The target is integrase.

Target sequence: MVKTRLRALRIDGRTYVWTARIGHTVHSDDCRRFVRLRVWGSGKNGQALQADLVSTYEGGPWGYCATDTSYPTPRDVRTVIERAIQRGWDPLTRGGTFLLRTGDPSSAPELADFVIADPQLP

Starting binder sequence: QRSYKFNGQLDDLPDGEKRYSAQIKISGATEAELRRVRENLPETLEAIRKAAIEALPKALNEEDGTVTLTVKAPDGQTLPVRAFFWEEVDVDQ

A model of the two together, with the target as the first chain:
Amino acid sequence: MVKTRLRALRIDGRTYVWTARIGHTVHSDDCRRFVRLRVWGSGKNGQALQADLVSTYEGGPWGYCATDTSYPTPRDVRTVIERAIQRGWDPLTRGGTFLLRTGDPSSAPELADFVIADPQLP
Amino acid sequence: QRSYKFNGQLDDLPDGEKRYSAQIKISGATEAELRRVRENLPETLEAIRKAAIEALPKALNEEDGTVTLTVKAPDGQTLPVRAFFWEEVDVDQ
Repeated sequence: MVKTRLRALRIDGRTYVWTARIGHTVHSDDCRRFVRLRVWGSGKNGQALQADLVSTYEGGPWGYCATDTSYPTPRDVRTVIERAIQRGWDPLTRGGTFLLRTGDPSSAPELADFVIADPQLP
Repeated sequence: QRSYKFNGQLDDLPDGEKRYSAQIKISGATEAELRRVRENLPETLEAIRKAAIEALPKALNEEDGTVTLTVKAPDGQTLPVRAFFWEEVDVDQ
């Protein structure tokens, strides 16, 4: 049996395990960093929460990706989990993926360095 | 105005039988300071690791596992490092 090392975060007595994967997208000469967050609240057989955190970095002369080192903090991960629960993610649900989307473009960003969005969209 | 940031990661930080990882952020840095960190990265990360191990027990009492570290860089300059700690757990695949 292969074991995978993940990170843990405790919220209101429940332990969540999570990982973050860094990615980049290119749109018409613009490079944009995103961090794909995946969270489980009841083991890896439970429904995964996925949130794609698109960086709001407006960085240097070589485009956004070259100097962008943005990464979620524990407070960012907590915010994502709490928003997902408000939007109907049940961490005890079995299987599949719950994709957290903002849905309302007029909503204020909850994260300082990120917006929750589809990284493939401009 | 833009903020320049450095993010690094430390793994396998010990606290008893448990292990922790840390995300490291250097804030308030100028571009020149950030370049210097990158040019001396192994030594800088070792200094940060030592400070993180010392701070870890106290940081675990914080709600979000964060702490500001005082780290002396190899060139003698003090770096204001923020560390965010997470417990490492093994999960069956």

All structures and binding changes described here are computational predictions, not experimental observations.

## Step 1: Positions 6 and 90

The starting binder received F to Q at position 6 and D to Y at position 90. F6 had only grazed target T69, while D90 had rested on target K3 and formed a salt bridge with target R5. The variant ranked lower and was dropped. No reliable pose emerged, but losing an acid beside two basic residues was a plausible cost.

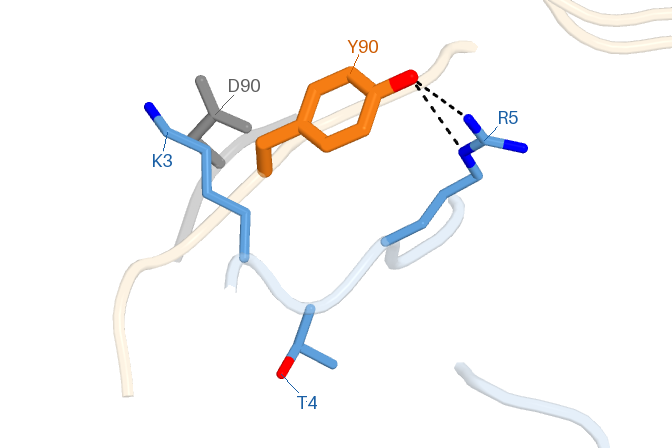
D to Y at position 90 beside target K3, T4 and R5, with the old side chain gray, the new one orange and target residues blue. Each close-up shows one of several predicted models, with close polar atoms joined by dashes; the text goes by what most predictions agree on, which may be fewer bonds.

## Step 2: Positions 12 and 92

Next came D to F at position 12 and D to V at position 92. D12 had paired with target R5, and D92 had lain against target M1. The substitutions were predicted to weaken binding, so the starting sequence remained the working design. The binder could not be placed with confidence; removing two acids may have spoiled its match to the target's basic N-terminal segment.

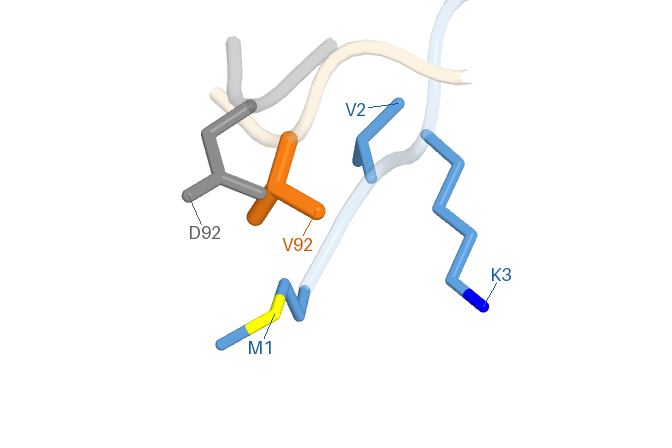
D to V at position 92, with target M1, V2 and K3.

## Step 3: Positions 5 and 86

This step combined K to R at position 5 with W to F at position 86. K5 had brushed target T69, and W86 had sat against target R7, W18, Y71, T73 and P74. The pair was predicted to boost binding greatly and entered the working design.

Binder R5 now touched target Y57, hydrogen-bonded to target S70 and formed a salt bridge with target D113, as did binder K25. F86 kept the tryptophan's partners, so a smaller ring apparently sufficed. The new polar contacts, the ring's fit or both could account for the gain.

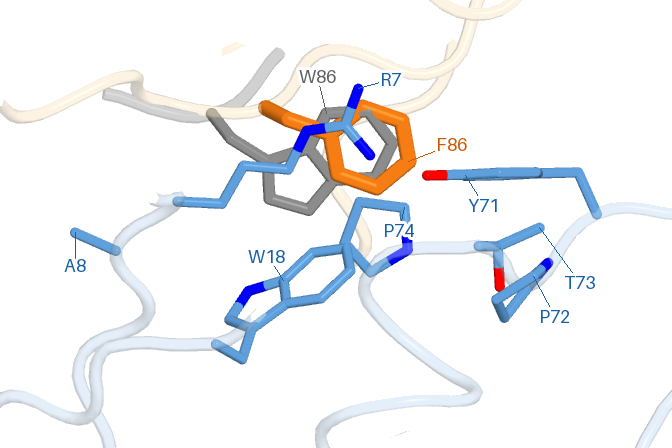
W to F at position 86 among target R7, W18, Y71, T73 and P74.

## Step 4: Positions 1 and 12

Two loop residues changed, Q to R at position 1 and D to S at position 12. Q1 had no stable target contact, whereas D12 had its salt bridge to target R5. The result ranked below the working design and was set aside. R1 found no partner, and S12 scarcely reached target R5. As in step 2, the lost charge pair was a likely contributor.

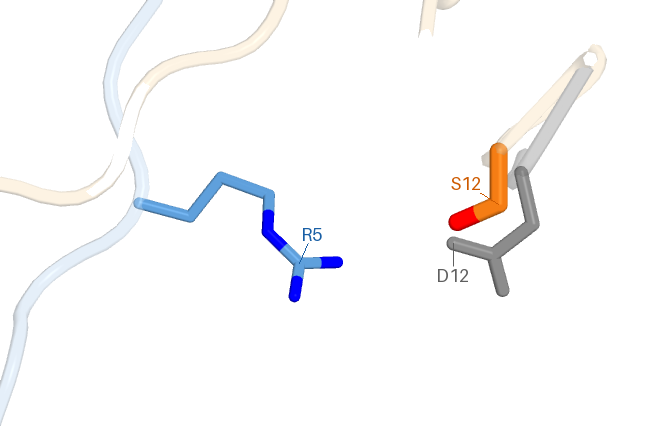
D to S at position 12, next to target R5.

## Step 5: Positions 89 and 90

The binder's fifth strand took V to E at position 89 and D to E at position 90. V89 had made a backbone hydrogen bond with target L6 and packed against target L6 and A8; D90 had engaged target K3 and R5. Predicted binding diminished, and neither was kept.

E89 retained the backbone bond and gained a salt bridge to target R10, but lost valine's packing. E90 touched target R5 without a salt bridge. The new charge pair probably could not repay those losses.

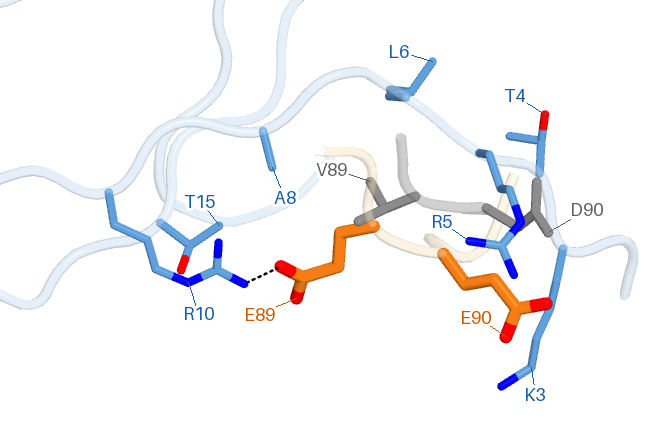
V to E at position 89 and D to E at position 90, along target K3, R5, L6, A8 and R10.

## Step 6: Positions 5 and 87

The substitutions were R to S at position 5 and E to D at position 87. Binder R5 had reached target Y57, S70 and D113, while E87 had paired with the backbone of target A8 and the charge of target R10. This variant ranked far lower and was discarded. It gave no trustworthy pose, though both shorter side chains may have fallen short of their partners.

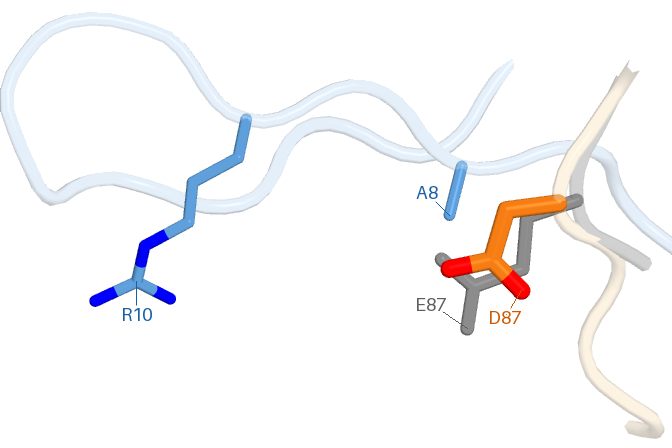
E to D at position 87, with target A8 and R10.

## Step 7: Positions 9 and 86

Q to N at position 9 accompanied F to P at position 86. Q9 had hydrogen-bonded to target R7, and F86 had covered the patch around target W18 and Y71. Binding was predicted to weaken sharply, leaving the working design unchanged. The pose was uncertain, but proline lacks both an aromatic ring and a backbone NH, so it could have disrupted the packing and the strand together.

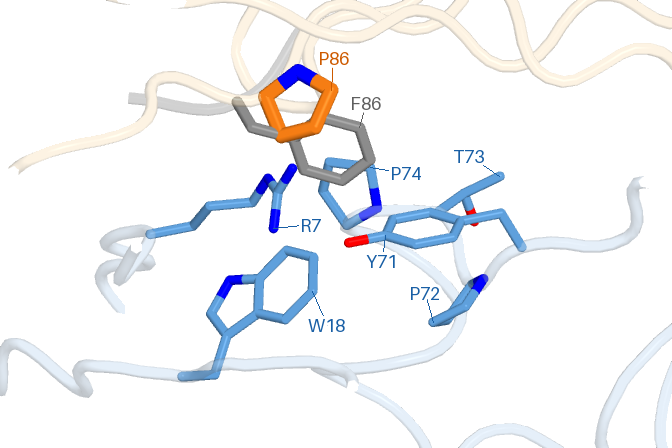
F to P at position 86, facing target R7, W18, Y71 and P74.

## Step 8: Positions 5 and 25

Here R to H at position 5 was paired with K to Y at position 25. Both old residues had formed salt bridges with target D113, and the arginine had also contacted target Y57 and S70. The variant ranked about level and was not adopted.

H5 hydrogen-bonded to the backbone of target A66 and touched target T69. Y25 hydrogen-bonded to target R33 and lay against target T69 and Y71. One set of contacts seemed to compensate for the other, suggesting that the D113 bridges were replaceable.

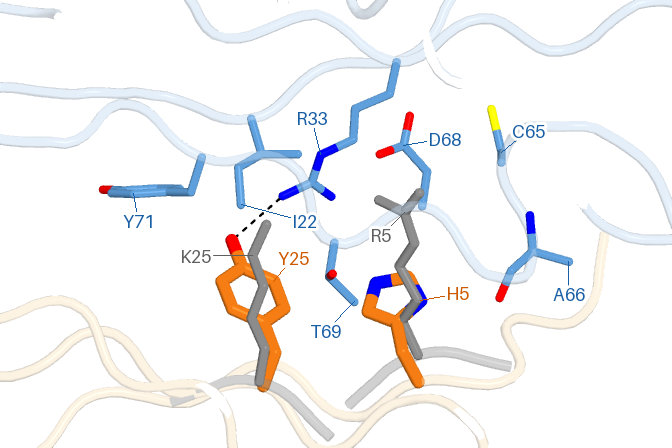
R to H at position 5 and K to Y at position 25 near target R33, A66, T69 and Y71, with the old binder overlaid on the new pose.

## Step 9: Positions 21 and 89

This step tried S to Y at position 21 and V to W at position 89. S21 had hydrogen-bonded to target R7, and V89 had nestled against target L6 and A8. The pair was predicted to diminish binding greatly and was rejected. No dependable complex resulted; perhaps the large rings crowded sites that had held small side chains.

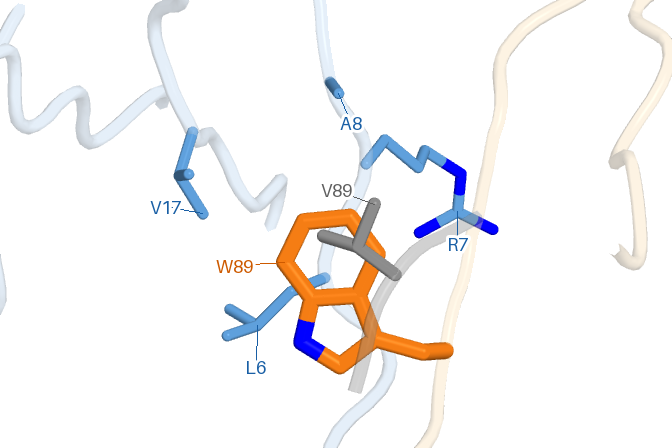
V to W at position 89 near target L6, R7, A8 and V17.

## Step 10: Positions 5 and 21

R to F at position 5 came with S to Q at position 21. The arginine had contacted target Y57, S70 and D113, and the serine target R7. The design ranked lower and was not retained. Q21 preserved the hydrogen bond, while F5 settled against target A66, T67 and T69. That packing may not have offset the lost polar contacts, including binder N7's bond to the backbone of target T69.

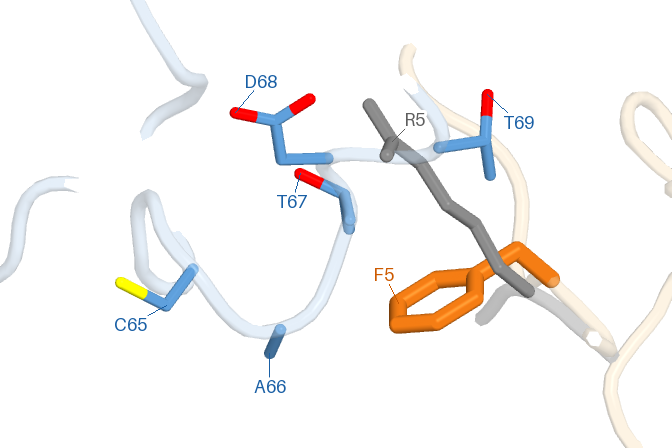
R to F at position 5 by target A66, T67 and T69, with the old binder superimposed on the new pose.

## Step 11: Positions 1 and 64

The loop substitutions were Q to G at position 1 and D to N at position 64. Q1 had no lasting partner, and D64 had leaned on target R75. Predicted binding was essentially unchanged, and the working design stood. G1 remained unengaged, while N64 only skimmed target P74 and R75, suggesting that this acid contributed little at that stage.

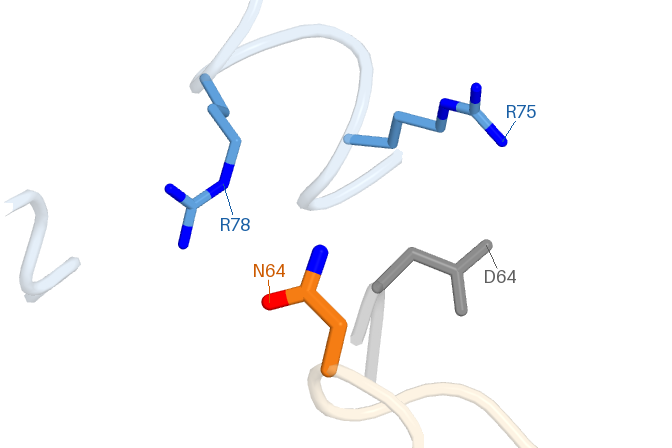
D to N at position 64, with target R75 and R78.

## Step 12: Positions 86 and 89

F to W at position 86 was combined with V to D at position 89. F86 had occupied the patch around target W18, and V89 had packed against target L6 and A8. The variant ranked far lower and was dropped. Without a credible pose the cause was unclear, although a charge beside those nonpolar residues was suspect, as in step 5, and aspartate generally suits strands poorly.

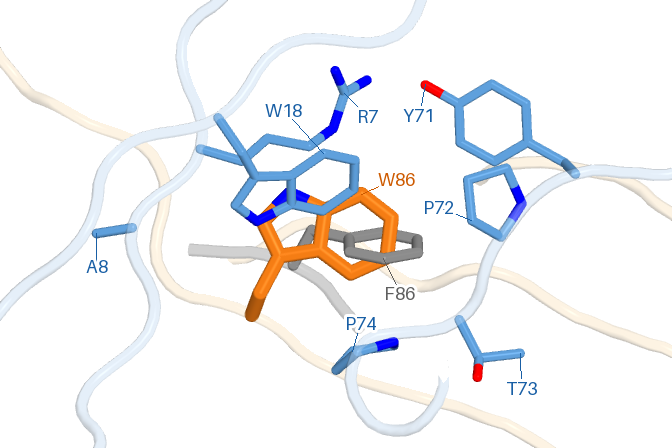
F to W at position 86 beside target R7, A8, W18 and Y71.

## Step 13: Positions 86 and 90

F to W at position 86 was now joined by D to E at position 90. F86 had touched target R7, W18, Y71, T73 and P74, and D90 target K3 and R5. These substitutions were predicted to weaken binding substantially and were not kept.

W86 lost contact with target T73, and E90 kept target K3 but lost the salt bridge to target R5. Together with steps 3 and 12, this suggested that phenylalanine fitted better than tryptophan, though that exchange was never tested alone.

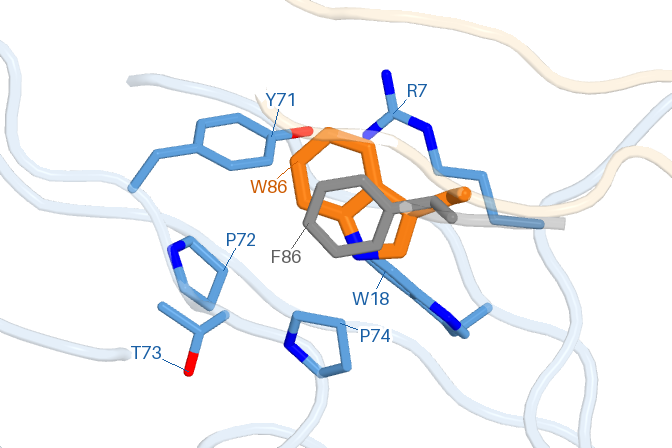
F to W at position 86 against target R7, W18, Y71, T73 and P74.

## Step 14: Positions 5 and 84

The next pair was R to H at position 5 and F to T at position 84. Binder R5 had engaged target Y57, S70 and D113, while F84 had rested on target T73. This variant ranked higher and became the working design.

H5 only grazed target T67, and T84 kept the contact with target T73. Binder K25 traded target D113 for the backbone of target T69, and binder E63 came against target R75. A smaller, strand-favoring residue at 84 may have let the binder settle differently, but neither substitution was isolated.

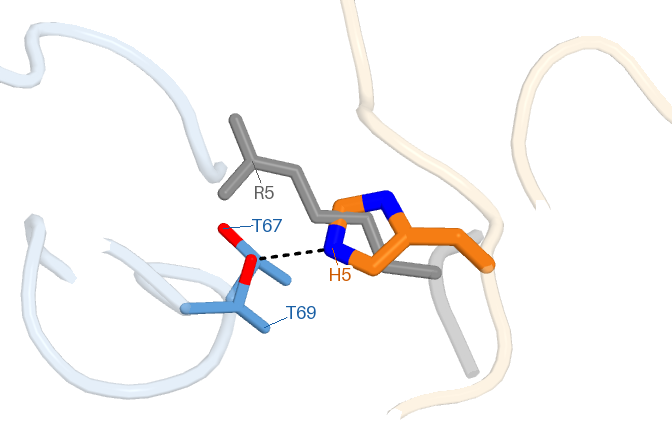
R to H at position 5 near target T67 and T69, with the old binder aligned to the new pose.

## Step 15: Positions 5 and 65

H to R at position 5 was made alongside G to K at position 65. H5 had lightly touched target T67, and G65, in a loop, had no consistent contact. The pair was predicted to strengthen binding, and both were carried forward. K65 packed against target P74, while the restored arginine had no steady partner. Lysine's long aliphatic stem meeting the proline ring offered one explanation, although a contribution from position 5 could not be excluded.

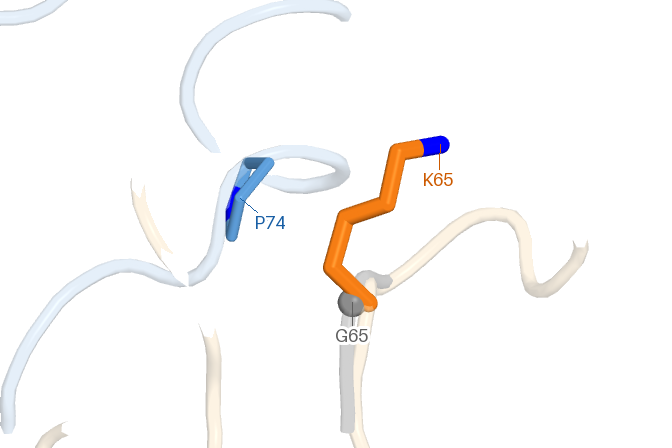
G to K at position 65, beside target P74.

## Step 16: Positions 64 and 91

This step introduced D to Q at position 64 and V to Y at position 91. D64 had contacted target T73 and R75; V91 had touched target L6 and made a backbone hydrogen bond with target T4. The variant ranked lower and was set aside.

Q64 retained only target R75. Y91 reached target L6 and V17 but lost the backbone bond, and binder D12 lost its salt bridge to target R5. The bulky ring may have pushed the strand away from its partner.

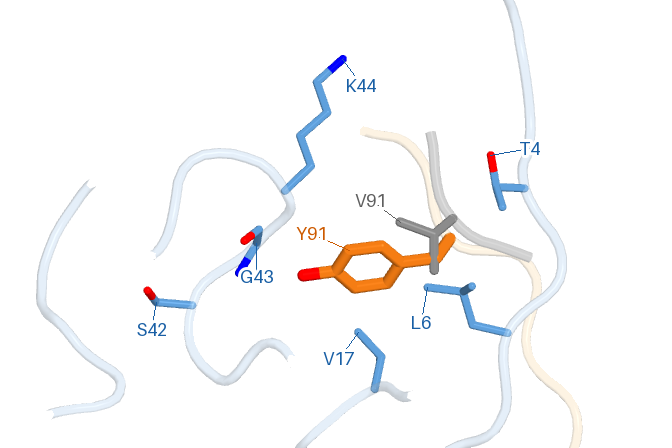
V to Y at position 91 among target T4, L6, V17 and K44.

## Step 17: Positions 54 and 84

E to A at position 54 came with T to Y at position 84. E54, in the second helix, had no regular target contact, and T84 had touched target T73. Predicted binding diminished greatly, so neither was kept.

A54 stayed unengaged, Y84 contacted target T73 and P74, and binder R5 regained target S70 and D113. However, binder K25 lost its bond to target T69, and binder E63 lost target R75. This roughly reversed the rearrangement of step 14, hinting that a ring at 84 hindered that seating, though an effect on the helix remained possible.

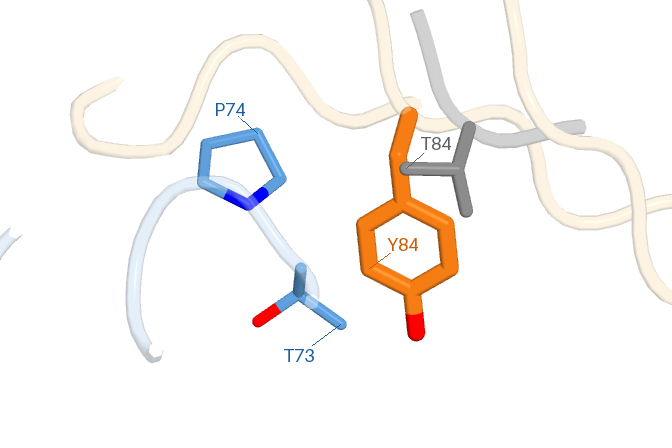
T to Y at position 84, with target T73 and P74.

## The resulting design

The best design came from step 15 and ranked far higher than the start. It carried K to R at position 5, G to K at position 65, F to T at position 84 and W to F at position 86.

Final binder sequence: QRSYRFNGQLDDLPDGEKRYSAQIKISGATEAELRRVRENLPETLEAIRKAAIEALPKALNEEDKTVTLTVKAPDGQTLPVRATFFEEVDVDQ

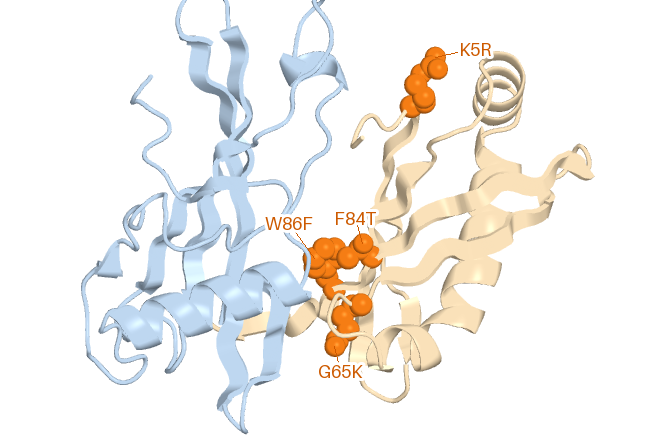
The whole final complex, with the target pale blue, the binder pale orange and side chains that differ from the start as orange spheres.

## What the target wanted

The predictions favored a binder strand paired with the target's N-terminal segment, with backbone hydrogen bonds from binder E87, V89, V91 and Q93 to target A8, L6, T4 and V2, respectively. They preferred compact valines at 89 and 91, phenylalanine at 86 against the patch around target W18 and Y71, and a small residue such as threonine at 84.

Around this core, the favored design set acids against basic target residues: D12 with target R5, E63 with target R75, E87 with target R10, E88 with target R7, and D90 and D92 with target K3. Binder Q9 hydrogen-bonded to target R7, K25 to the backbone of target T69, and K65 lay against target P74. Position 5 needed no fixed contact.

Since substitutions came in pairs, individual preferences remained inferences. On that basis, the predictions argued against removing or resizing the acids at 12, 87 and 90, placing proline or tryptophan at 86, putting an acid at 89, or adding large rings at 21, 84, 89 and 91.